# Tuning an antibody against a Vibrio UPF0145 protein

The target was BCT11_17495, a UPF0145 family protein from Vibrio. The sequence used may represent one domain of it.

Target sequence: MNLEKILMSTTNSIIDGFYIAENKGIVTSSVVSGTNIFRDVFAGFRDVIGGKSQSYTNKIEEIKLEALEGLKTQAIDKSCNAILGVSIDVDEISGGGKSMLMVTAVGTAVVAKSRS

The binder was an antibody Fv, made of paired heavy and light variable domains.

Starting design: VH: DVQLQESGPSLVKPSQTLSLTCSVTGDRVSLHEWSWIRKFPGNRLEYMGYVDIFDETIYNPSLKSRISITRDTSKNQYYLDLNSVTTEDTATYYCANLLRAYWGQGTLVTVSA VL: DIVLTQSPATLSVTPGNSVSLSCRASQSVSTYLHWYQQKSHESPRLLIKAASTRVSGIPSRFSGSGSGTDFTLSINSVETEDFGMYFCQQDYSSLTTFGGGTKLEIK

Backbone model:
């Protein structure tokens, strides 16, 4: 099963002409990224970051994509070809003067089959 | 579990470039900032610098003209190059993720003619 | 550069006694000061983060205090495995620095 061919949807729906043959349950993926730069951003010391707001956005999107790829890997391990009800959360993990971002993706892995 | 492992030559001649590799398993190099630290004979630690999640670097000013820290996210490795070494650069070199408190075991590099 | 000055350079102690190690910063580092232990032939081990937060798995006889420029690592009832080097480290500035270290040795 090719990772790029796993259908992913935030809804319970797949496209017309398909049905859910099996529901193989919940799949999850978490990705953590850390730098002291996040500590300064979350603490409101933003004056040293000027000009980098797009770079932070791009990195957060990269982390989201990594978490979604993790879901696809778990779906393949369950012999599934689709993941429905996908949800993504971005959280700050902080403590002891250090900050990290955690991105968690969750979905339901299913086997989708053609009606024909 | 995350593991860091330094590799490279244990002996380098003066004026040459000291080049070390840190191989990372259990985490992604692209997702964190990664440091090099060295310990001199006499047990003094010196922070050398880091490469961040944006592939940008901060170096110790005492090393700035001689040091380069780079990474290869496809190999999950990052590197230290220290140019024009002298016997004063003899030290145990560590790769580390300081935010996560992960350290390599260290590698002794001796600079000697 | 933020200079961290540790004192004393060497501290001799009989096991069972308590000690305090000092770290003084050349400018305020808020609470972004961390304590490491390094034994012979080992990598540094983080003991205390953010001045006073003990890392999981570190014995309760280790404690840290201070903020700004003056910091203390305390070891209550030193055990034989506690001998070695102790370093403070700050990451308040973008360039991390280490203190010169305190050697804790048996008296």
């Amino acid at each position: 099963m090719n990772l790029e061919k796993i259908l992913m949807s935030t809804t319970n729906s797949i496209i017309d002409g398909f049905y859910i043959a099996e529901n193989k349950g919940i799949v999850t993926s978490s990705v953590v990224s850390g730098t002291n730069i996040f500590r300064d951003v979350f603490a409101g010391f933003r004056d040293v970051i000027g000009g980098k707001s797009q770079s932070y956005t791009n990195k957060i999107e990269e982390i989201k994509l990594e978490a979604l790829e993790g879901l696809k890997t778990q779906a393949i391990d369950k012999s599934c070809n689709a993941i429905l009800g996908v949800s993504i959360d971005v959280d700050e993990i902080s403590g002891g003067g250090k900050s990290m971002l955690m991105v968690t993706a969750v979905g339901t892995a299913v086997v989708a089959k053609s009606r024909s | 579990d995350v593991q860091l492992q330094e590799s490279g030559p244990s002996l380098v001649k003066p004026s040459q470039t000291l080049s070390l590799t840190c191989s990372v398993t259990g985490d992604r190099v692209s997702l964190h900032e990664w440091s090099w630290i060295r310990k001199f004979p006499g047990n003094r630690l010196e922070y050398m610098g880091y490469v961040d999640i944006f592939d940008e670097t901060i170096y110790n000013p005492s090393l700035k003209s001689r040091i380069s820290i780079t990474r290869d996210t496809s190999k999950n490795q990052y590197y230290l190059d220290l140019n024009s070494v002298t016997t004063e650069d003899t030290a145990t070199y560590y790769c580390a993720n300081l935010l996560r408190a992960y350290w390599g075991q260290g590698t002794l590099v001796t600079v000697s003619a | 550069d933020i200079v961290l000055t540790q004192s004393p350079a060497t501290l001799s102690v009989t096991p069972g006694n308590s000690v305090s190690l000092s770290c003084r910063a050349s400018q305020s580092v808020s609470t972004y000061l961390h304590w490491y232990q390094q034994k012979s032939h080992e990598s540094p081990r983080l003991l205390i983060k953010a001045a006073s937060t003990r890392v999981s798995g570190i014995p309760s006889r280790f404690s840290g205090s201070g903020s700004g420029t003056d910091f203390t690592l305390s070891i209550n009832s030193v055990e034989t495995e506690d001998f070695g080097m102790y370093f403070c480290q700050q990451d308040y500035s973008s360039l991390t620095t280490f203190g010169g270290g305190t050697k804790l040795e048996i008296k």

The site on the target combined a strand running from Val31 to Gly34, the loop residue Thr35, a helical stretch from Asn36 to Arg39, more helical surface between Lys52 and Glu66, and the region around Met100.

All structures and binding effects here came from computer modelling, not from measurement. Each variant was built on the best design so far, the baseline, and compared with it. Binder residues carry H: for the heavy chain or L: for the light chain, while target residues have no prefix. Numbering is sequential along each chain.

## 1. H:His32→Arg

H:His32 sat in CDR-H1, the first heavy-chain binding loop. Its contacts were unknown because the starting antibody could not be placed reliably on the target. Changing it to arginine weakened predicted binding. The placement stayed uncertain, leaving no structural explanation.

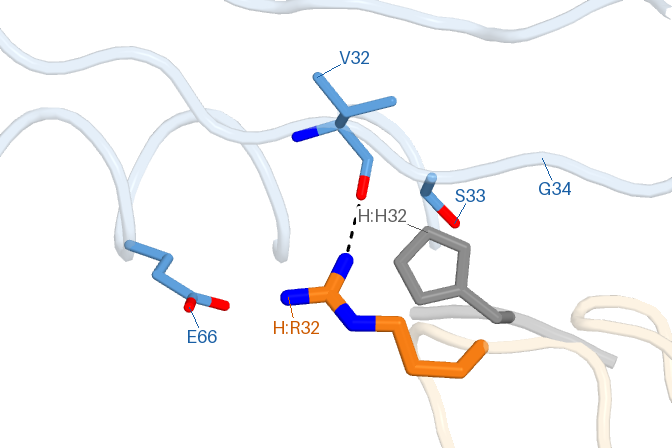
H:His32→Arg near Val32, Ser33, Gly34 and Glu66, with the old side chain in gray, the new one in orange and target residues in blue. Only one of the repeated predictions is pictured each time, with dashes for its possible hydrogen bonds; the description keeps to bonds found in a majority of the models.

## 2. H:Asp52→Arg

This mutation reversed a charge in CDR-H2, at a position with no known partners. When the binder took it on, the result was a predicted loss of binding. Without a trustworthy pose, the effects of charge and size could not be separated.

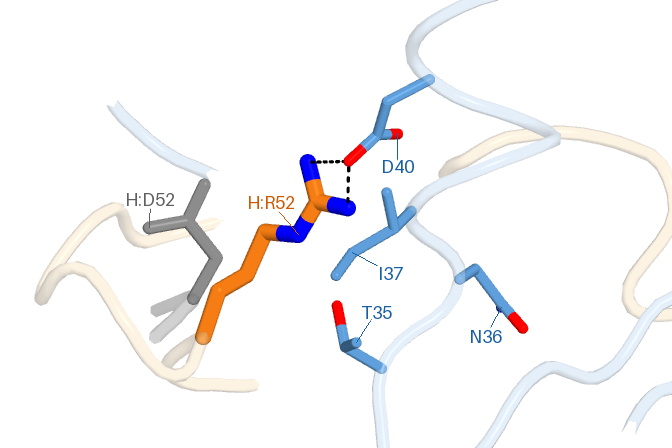
H:Asp52→Arg with Thr35, Asn36, Ile37 and Asp40.

## 3. H:Arg28→Lys

H:Arg28 in CDR-H1, its contacts also unresolved, was exchanged for another positive residue. The variant was predicted to bind about as well as the baseline. No clear binding geometry emerged, and arginine stayed.

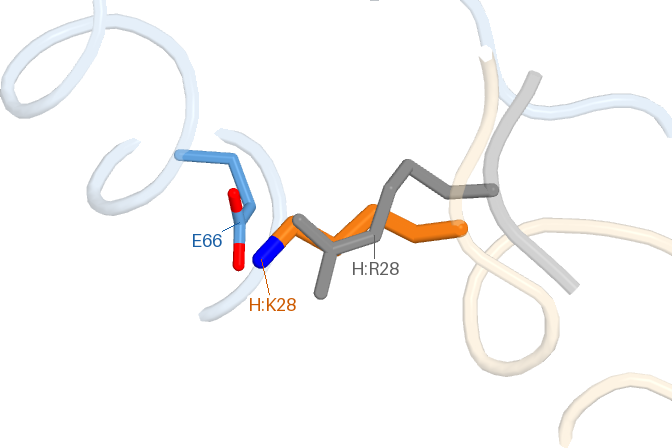
H:Arg28→Lys with Glu66.

## 4. H:Leu99→Ala and L:Tyr32→His

Side chains in CDR-H3 and CDR-L1, neither with established contacts, were made smaller together. In the model, this left the binder holding the target less tightly. The complex remained poorly defined, and neither mutation could be singled out.

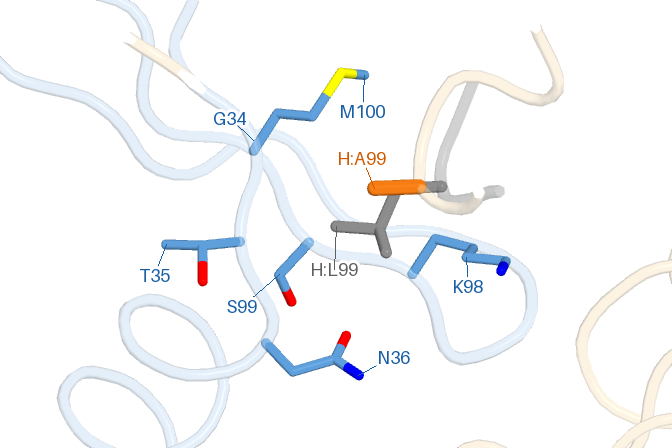
H:Leu99→Ala with Gly34, Thr35, Lys98 and Met100.

## 5. H:His32→Ser

H:His32, still without identifiable partners, gave up its ring for a small, polar serine. Applied to the baseline, this was computed to disfavor binding. There was no dependable structure to say why, and the starting design remained the baseline.

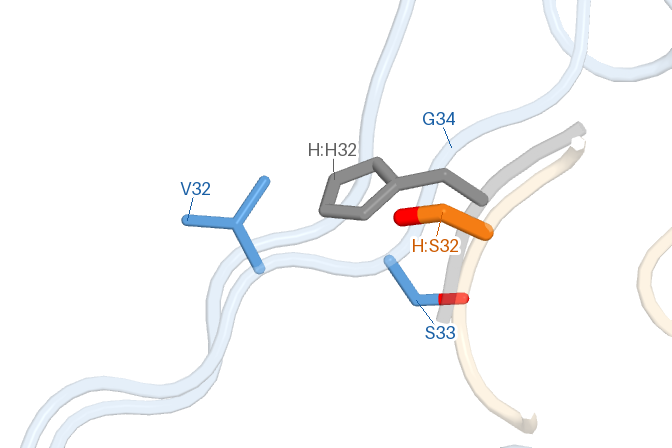
H:His32→Ser with Val32, Ser33 and Gly34.

## 6. H:His32→Tyr

The same histidine was replaced by a larger aromatic residue. Predicted affinity went up, and this variant became the baseline.

The antibody now settled into a well-defined pose, with H:Tyr32 lying against Val32, Ser33 and Gly34. Glycine has no side chain and leaves its backbone accessible, so a broad, flat ring plausibly covered this strand better than histidine, arginine or serine could.

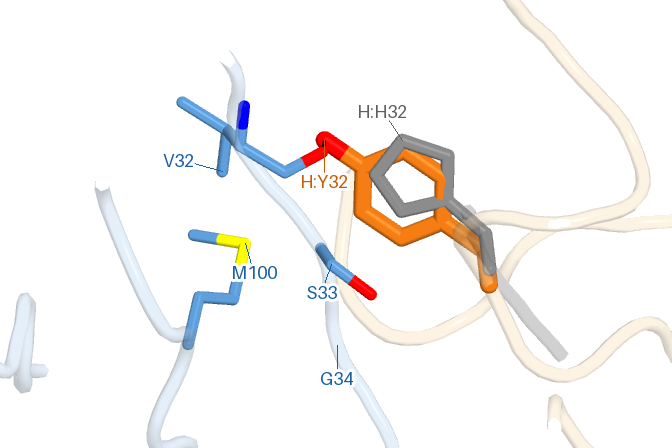
H:His32→Tyr with Val32, Ser33, Gly34 and Met100.

## 7. H:Arg28→Asn

In the new baseline, H:Arg28 rested against Glu66 and formed a salt bridge with it. Substituting neutral asparagine had essentially no effect on predicted binding, so it was not kept.

H:Asn28 hydrogen-bonded to Glu66, while H:Arg71 came close to the similarly charged Lys59. The salt bridge seemed dispensable, at least when another polar contact replaced it.

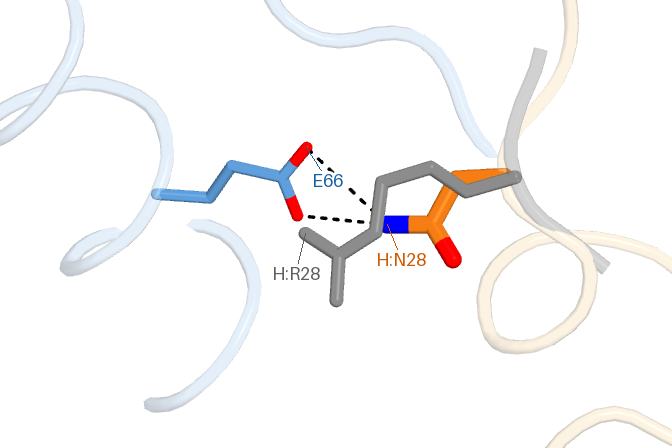
H:Arg28→Asn with Glu66.

## 8. H:Tyr32→Ile

The tyrosine covering Val32, Ser33 and Gly34 was swapped for a branched aliphatic residue. The result was a large predicted loss of binding, and tyrosine stayed.

The model could no longer place the antibody with confidence. Hydrophobicity alone was apparently insufficient here, which supported the idea that the strand suited a large, flat ring.

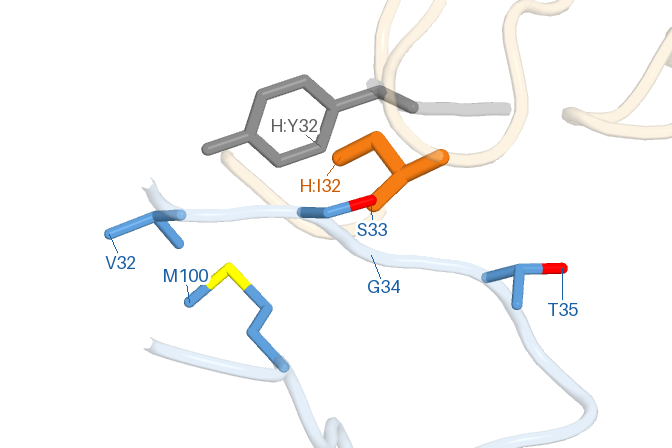
H:Tyr32→Ile laid onto the baseline pose, with Val32, Ser33, Gly34 and Thr35.

## 9. L:Tyr92→Asn

L:Tyr92 in CDR-L3 hydrogen-bonded to Arg39 through its backbone. The asparagine variant was expected to bind about equally well and was not carried forward. L:Asn92 only grazed Arg39, suggesting that neither the ring nor that hydrogen bond contributed much.

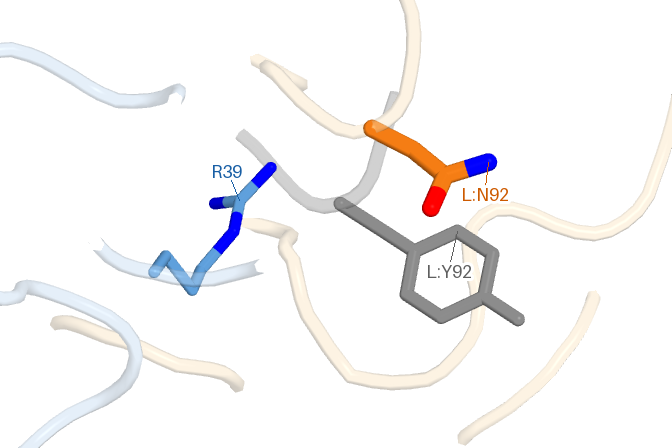
L:Tyr92→Asn with Arg39.

## 10. H:Leu99→Ile and L:Thr96→Tyr

H:Leu99 sat against Gly34, Thr35 and Lys98, whereas L:Thr96 in CDR-L3 had no consistent contact with the target. Together, the mutations left the binder with tighter predicted binding, and both entered the baseline.

H:Ile99 still met Gly34 and Thr35 but touched Met100 in place of Lys98. L:Tyr96 hydrogen-bonded to Asn36, as L:Asp91 now did too, while L:Tyr92 lost its backbone bond to Arg39. The gain could have come from nonpolar packing against methionine, from tyrosine's longer reach, or from both, since neither mutation was tested alone.

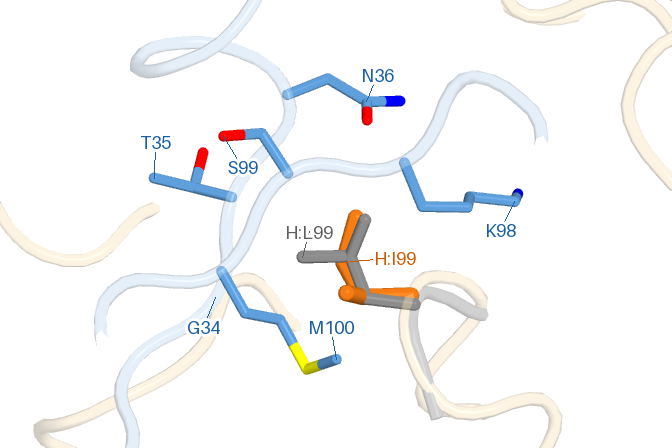
H:Leu99→Ile with Gly34, Thr35, Lys98 and Met100.

## 11. L:Tyr32→Ile

L:Tyr32 leaned on Arg39, Phe45 and Gly97. Applied to the baseline, isoleucine was neutral for modelled binding and was not adopted. It made only glancing contact with Arg39 and Gly97, so the ring's more extensive packing probably added little.

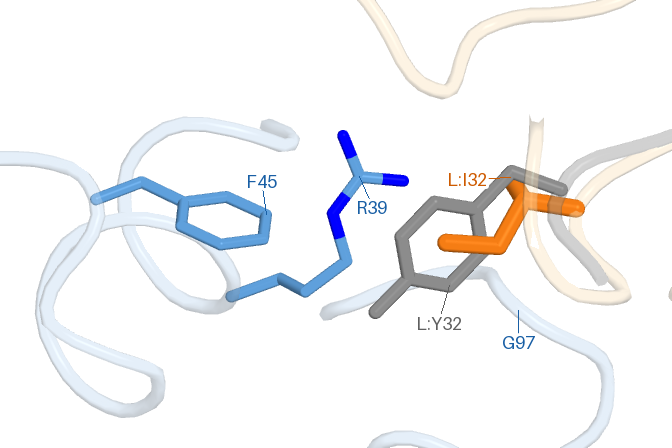
L:Tyr32→Ile with Arg39, Phe45 and Gly97.

## 12. H:Arg100→Ser and L:Tyr32→Ile

The same light-chain mutation was paired with a shortening of H:Arg100, a CDR-H3 residue that lay against Met100. Predicted affinity stayed about the same, and the baseline was unchanged.

H:Ser100 merely brushed Met100, and L:Ile32 again skimmed Arg39 and Gly97. Thinning both contacts at no evident cost suggested that they were peripheral.

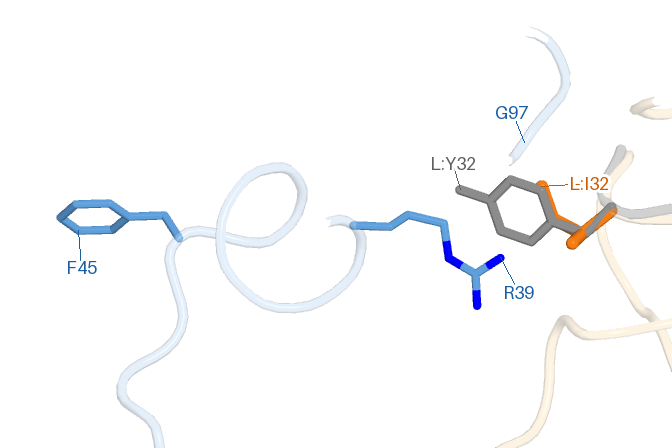
L:Tyr32→Ile with Arg39, Phe45 and Gly97.

## 13. H:Leu31→Ile and L:Tyr32→Gly

H:Leu31 in CDR-H1 nestled against Val31, Ser33 and Ile63, and its backbone hydrogen-bonded to Ser33 and to the backbone of Gly34. L:Tyr32 touched Arg39, Phe45 and Gly97. Mutating both greatly weakened predicted binding, and the variant was dropped.

No reliable pose remained. Isoleucine branches close to the backbone and may have disturbed the pairing with the target strand, while glycine may have loosened CDR-L1. Tolerance of L:Ile32 did not guarantee tolerance of glycine, so either mutation could have been responsible.

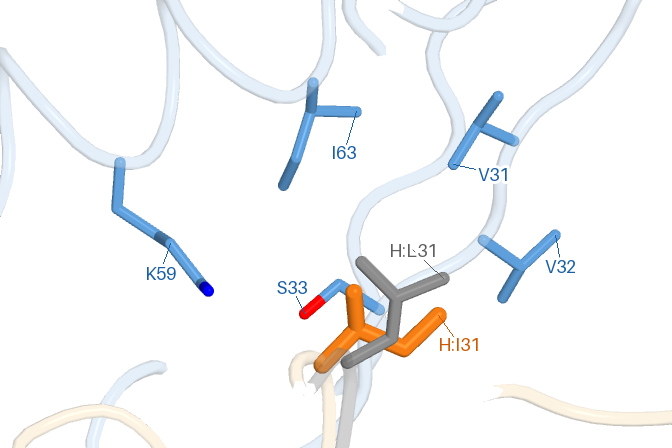
H:Leu31→Ile laid onto the baseline pose, with Val31, Ser33, Lys59 and Ile63.

## 14. H:Ile53→Glu

H:Ile53 in CDR-H2 was tucked against Thr35, Phe38 and Lys59. When the binder took on glutamate there, the result was a large loss of computed binding.

H:Glu53 still touched Thr35 and Lys59, and its backbone gained a hydrogen bond to Lys59, but the Phe38 contact disappeared. The nearby positive lysine probably could not repay the cost of putting a charge into a partly nonpolar niche.

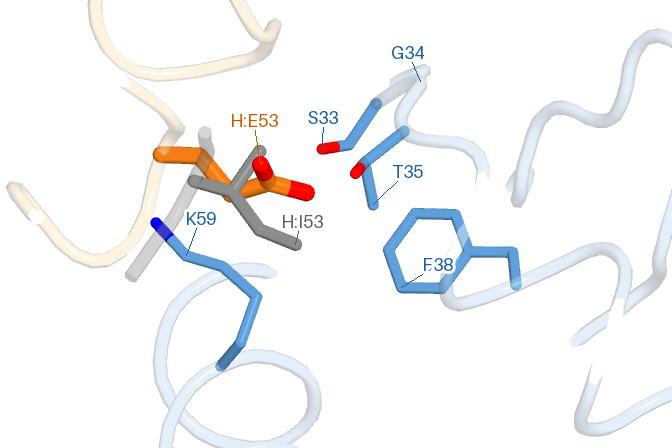
H:Ile53→Glu with Thr35, Phe38 and Lys59.

## 15. H:Ile53→Asp

The same isoleucine, beside Thr35, Phe38 and Lys59, was changed to the shorter acidic residue. This variant was predicted to bind far worse, so isoleucine stayed.

The pose became too uncertain to read contacts from. Taken together, the two acids suggested a need for nonpolar packing beside Phe38.

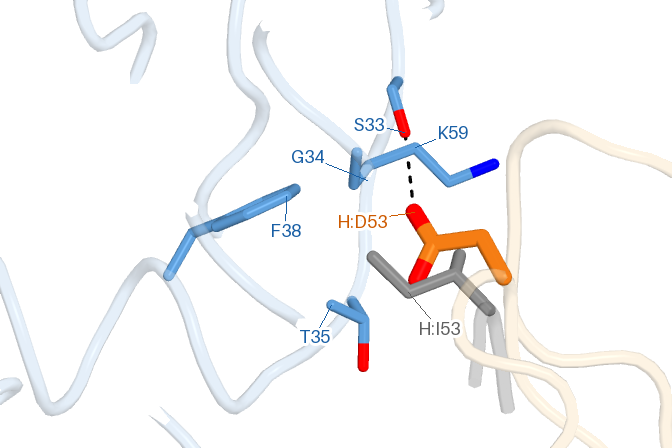
H:Ile53→Asp with Thr35, Phe38 and Lys59.

## 16. H:Glu33→Asp

H:Glu33 in CDR-H1 paired backbone to backbone with Gly34, touched and hydrogen-bonded to Thr35, and hydrogen-bonded to the backbone of Asn36. Shortening it to aspartate left the binder holding the target more tightly in the model, and the mutation joined the baseline.

H:Asp33 made the same contacts, so these did not explain the gain. A shorter side chain may have reached the same partners with less strain or less loss of flexibility.

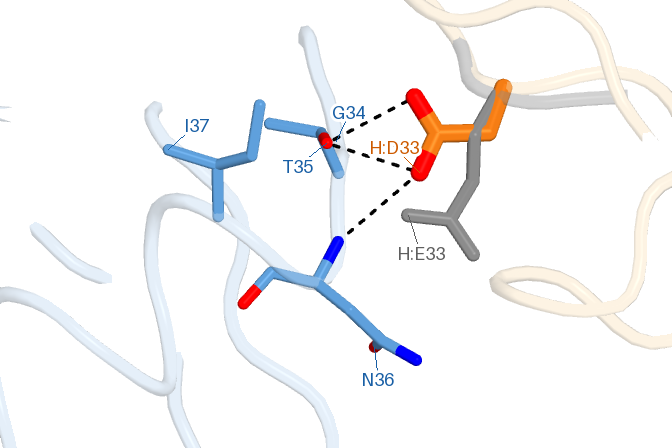
H:Glu33→Asp with Gly34, Thr35, Asn36 and Ile37.

## 17. H:Phe54→Leu

H:Phe54 in CDR-H2 pressed against the helical residues Ile37, Ser55, Tyr56 and Lys59. Applied to the baseline, leucine was predicted to favor binding and was kept.

H:Leu54 retained those partners, and H:Asp52 now met Ile37. H:Arg71 was no longer close to Lys59, although a backbone hydrogen bond from H:Leu98 to Lys98 and the contact between L:Tyr32 and Gly97 were also lost. The smaller hydrophobic residue may have let the loop seat more comfortably, easing charge repulsion along the way.

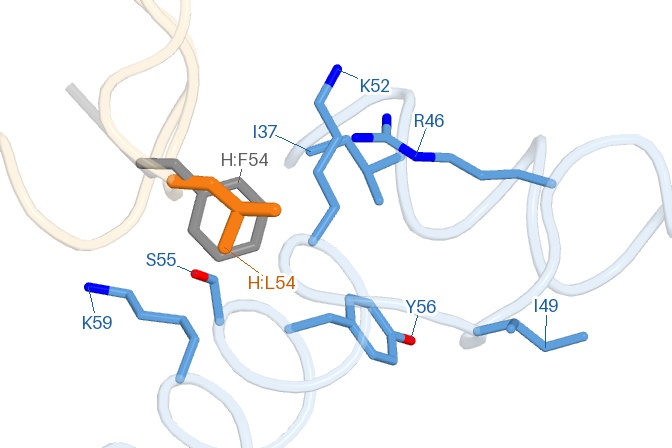
H:Phe54→Leu with Ile37, Ser55, Tyr56 and Lys59.

## The resulting design

The best design carried H:His32→Tyr, H:Glu33→Asp, H:Phe54→Leu, H:Leu99→Ile and L:Thr96→Tyr. It had a confidently modelled interface and was predicted to bind far better than the starting antibody.

Final design: VH: DVQLQESGPSLVKPSQTLSLTCSVTGDRVSLYDWSWIRKFPGNRLEYMGYVDILDETIYNPSLKSRISITRDTSKNQYYLDLNSVTTEDTATYYCANLIRAYWGQGTLVTVSA VL: DIVLTQSPATLSVTPGNSVSLSCRASQSVSTYLHWYQQKSHESPRLLIKAASTRVSGIPSRFSGSGSGTDFTLSINSVETEDFGMYFCQQDYSSLYTFGGGTKLEIK

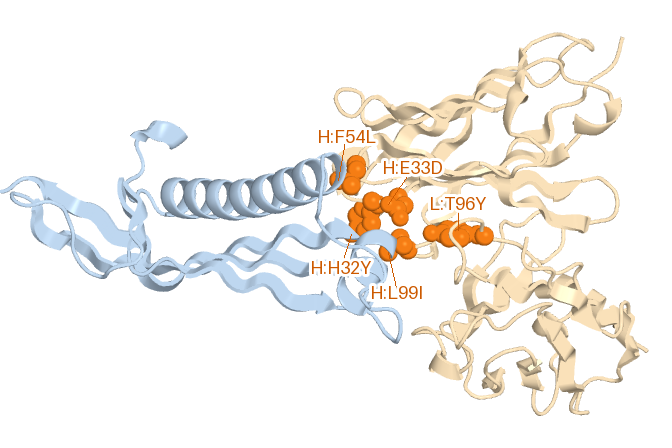
The whole final complex, with the target in pale blue, the binder in pale orange and side chains that differ from the start as orange spheres.

## What this target wants from a binder

The predictions favored a CDR-H1 lying closely along the target from Val31 to Asn36. That meant a large aromatic ring at H:32, where tyrosine outperformed histidine and isoleucine, and a short acid at H:33. H:Leu31 added nonpolar packing and backbone hydrogen bonds.

Against the helices, they favored medium-sized hydrophobic residues: H:Ile53 beside Phe38, and H:Leu54 beside Ile37 and Tyr56. H:Ile99 near Met100 and L:Tyr96 bonded to Asn36 were favored as a pair.

Salt bridges linked H:Arg28 to Glu66, H:Glu56 to Lys52 and L:Asp91 to Arg39. Only the first was probed, and it appeared replaceable. H:100, L:32 and L:92 each tolerated a smaller residue as well.

The predictions argued most strongly against losing the ring at H:32, placing an acid at H:53 despite the neighboring Lys59, and combining isoleucine at H:31 with glycine at L:32.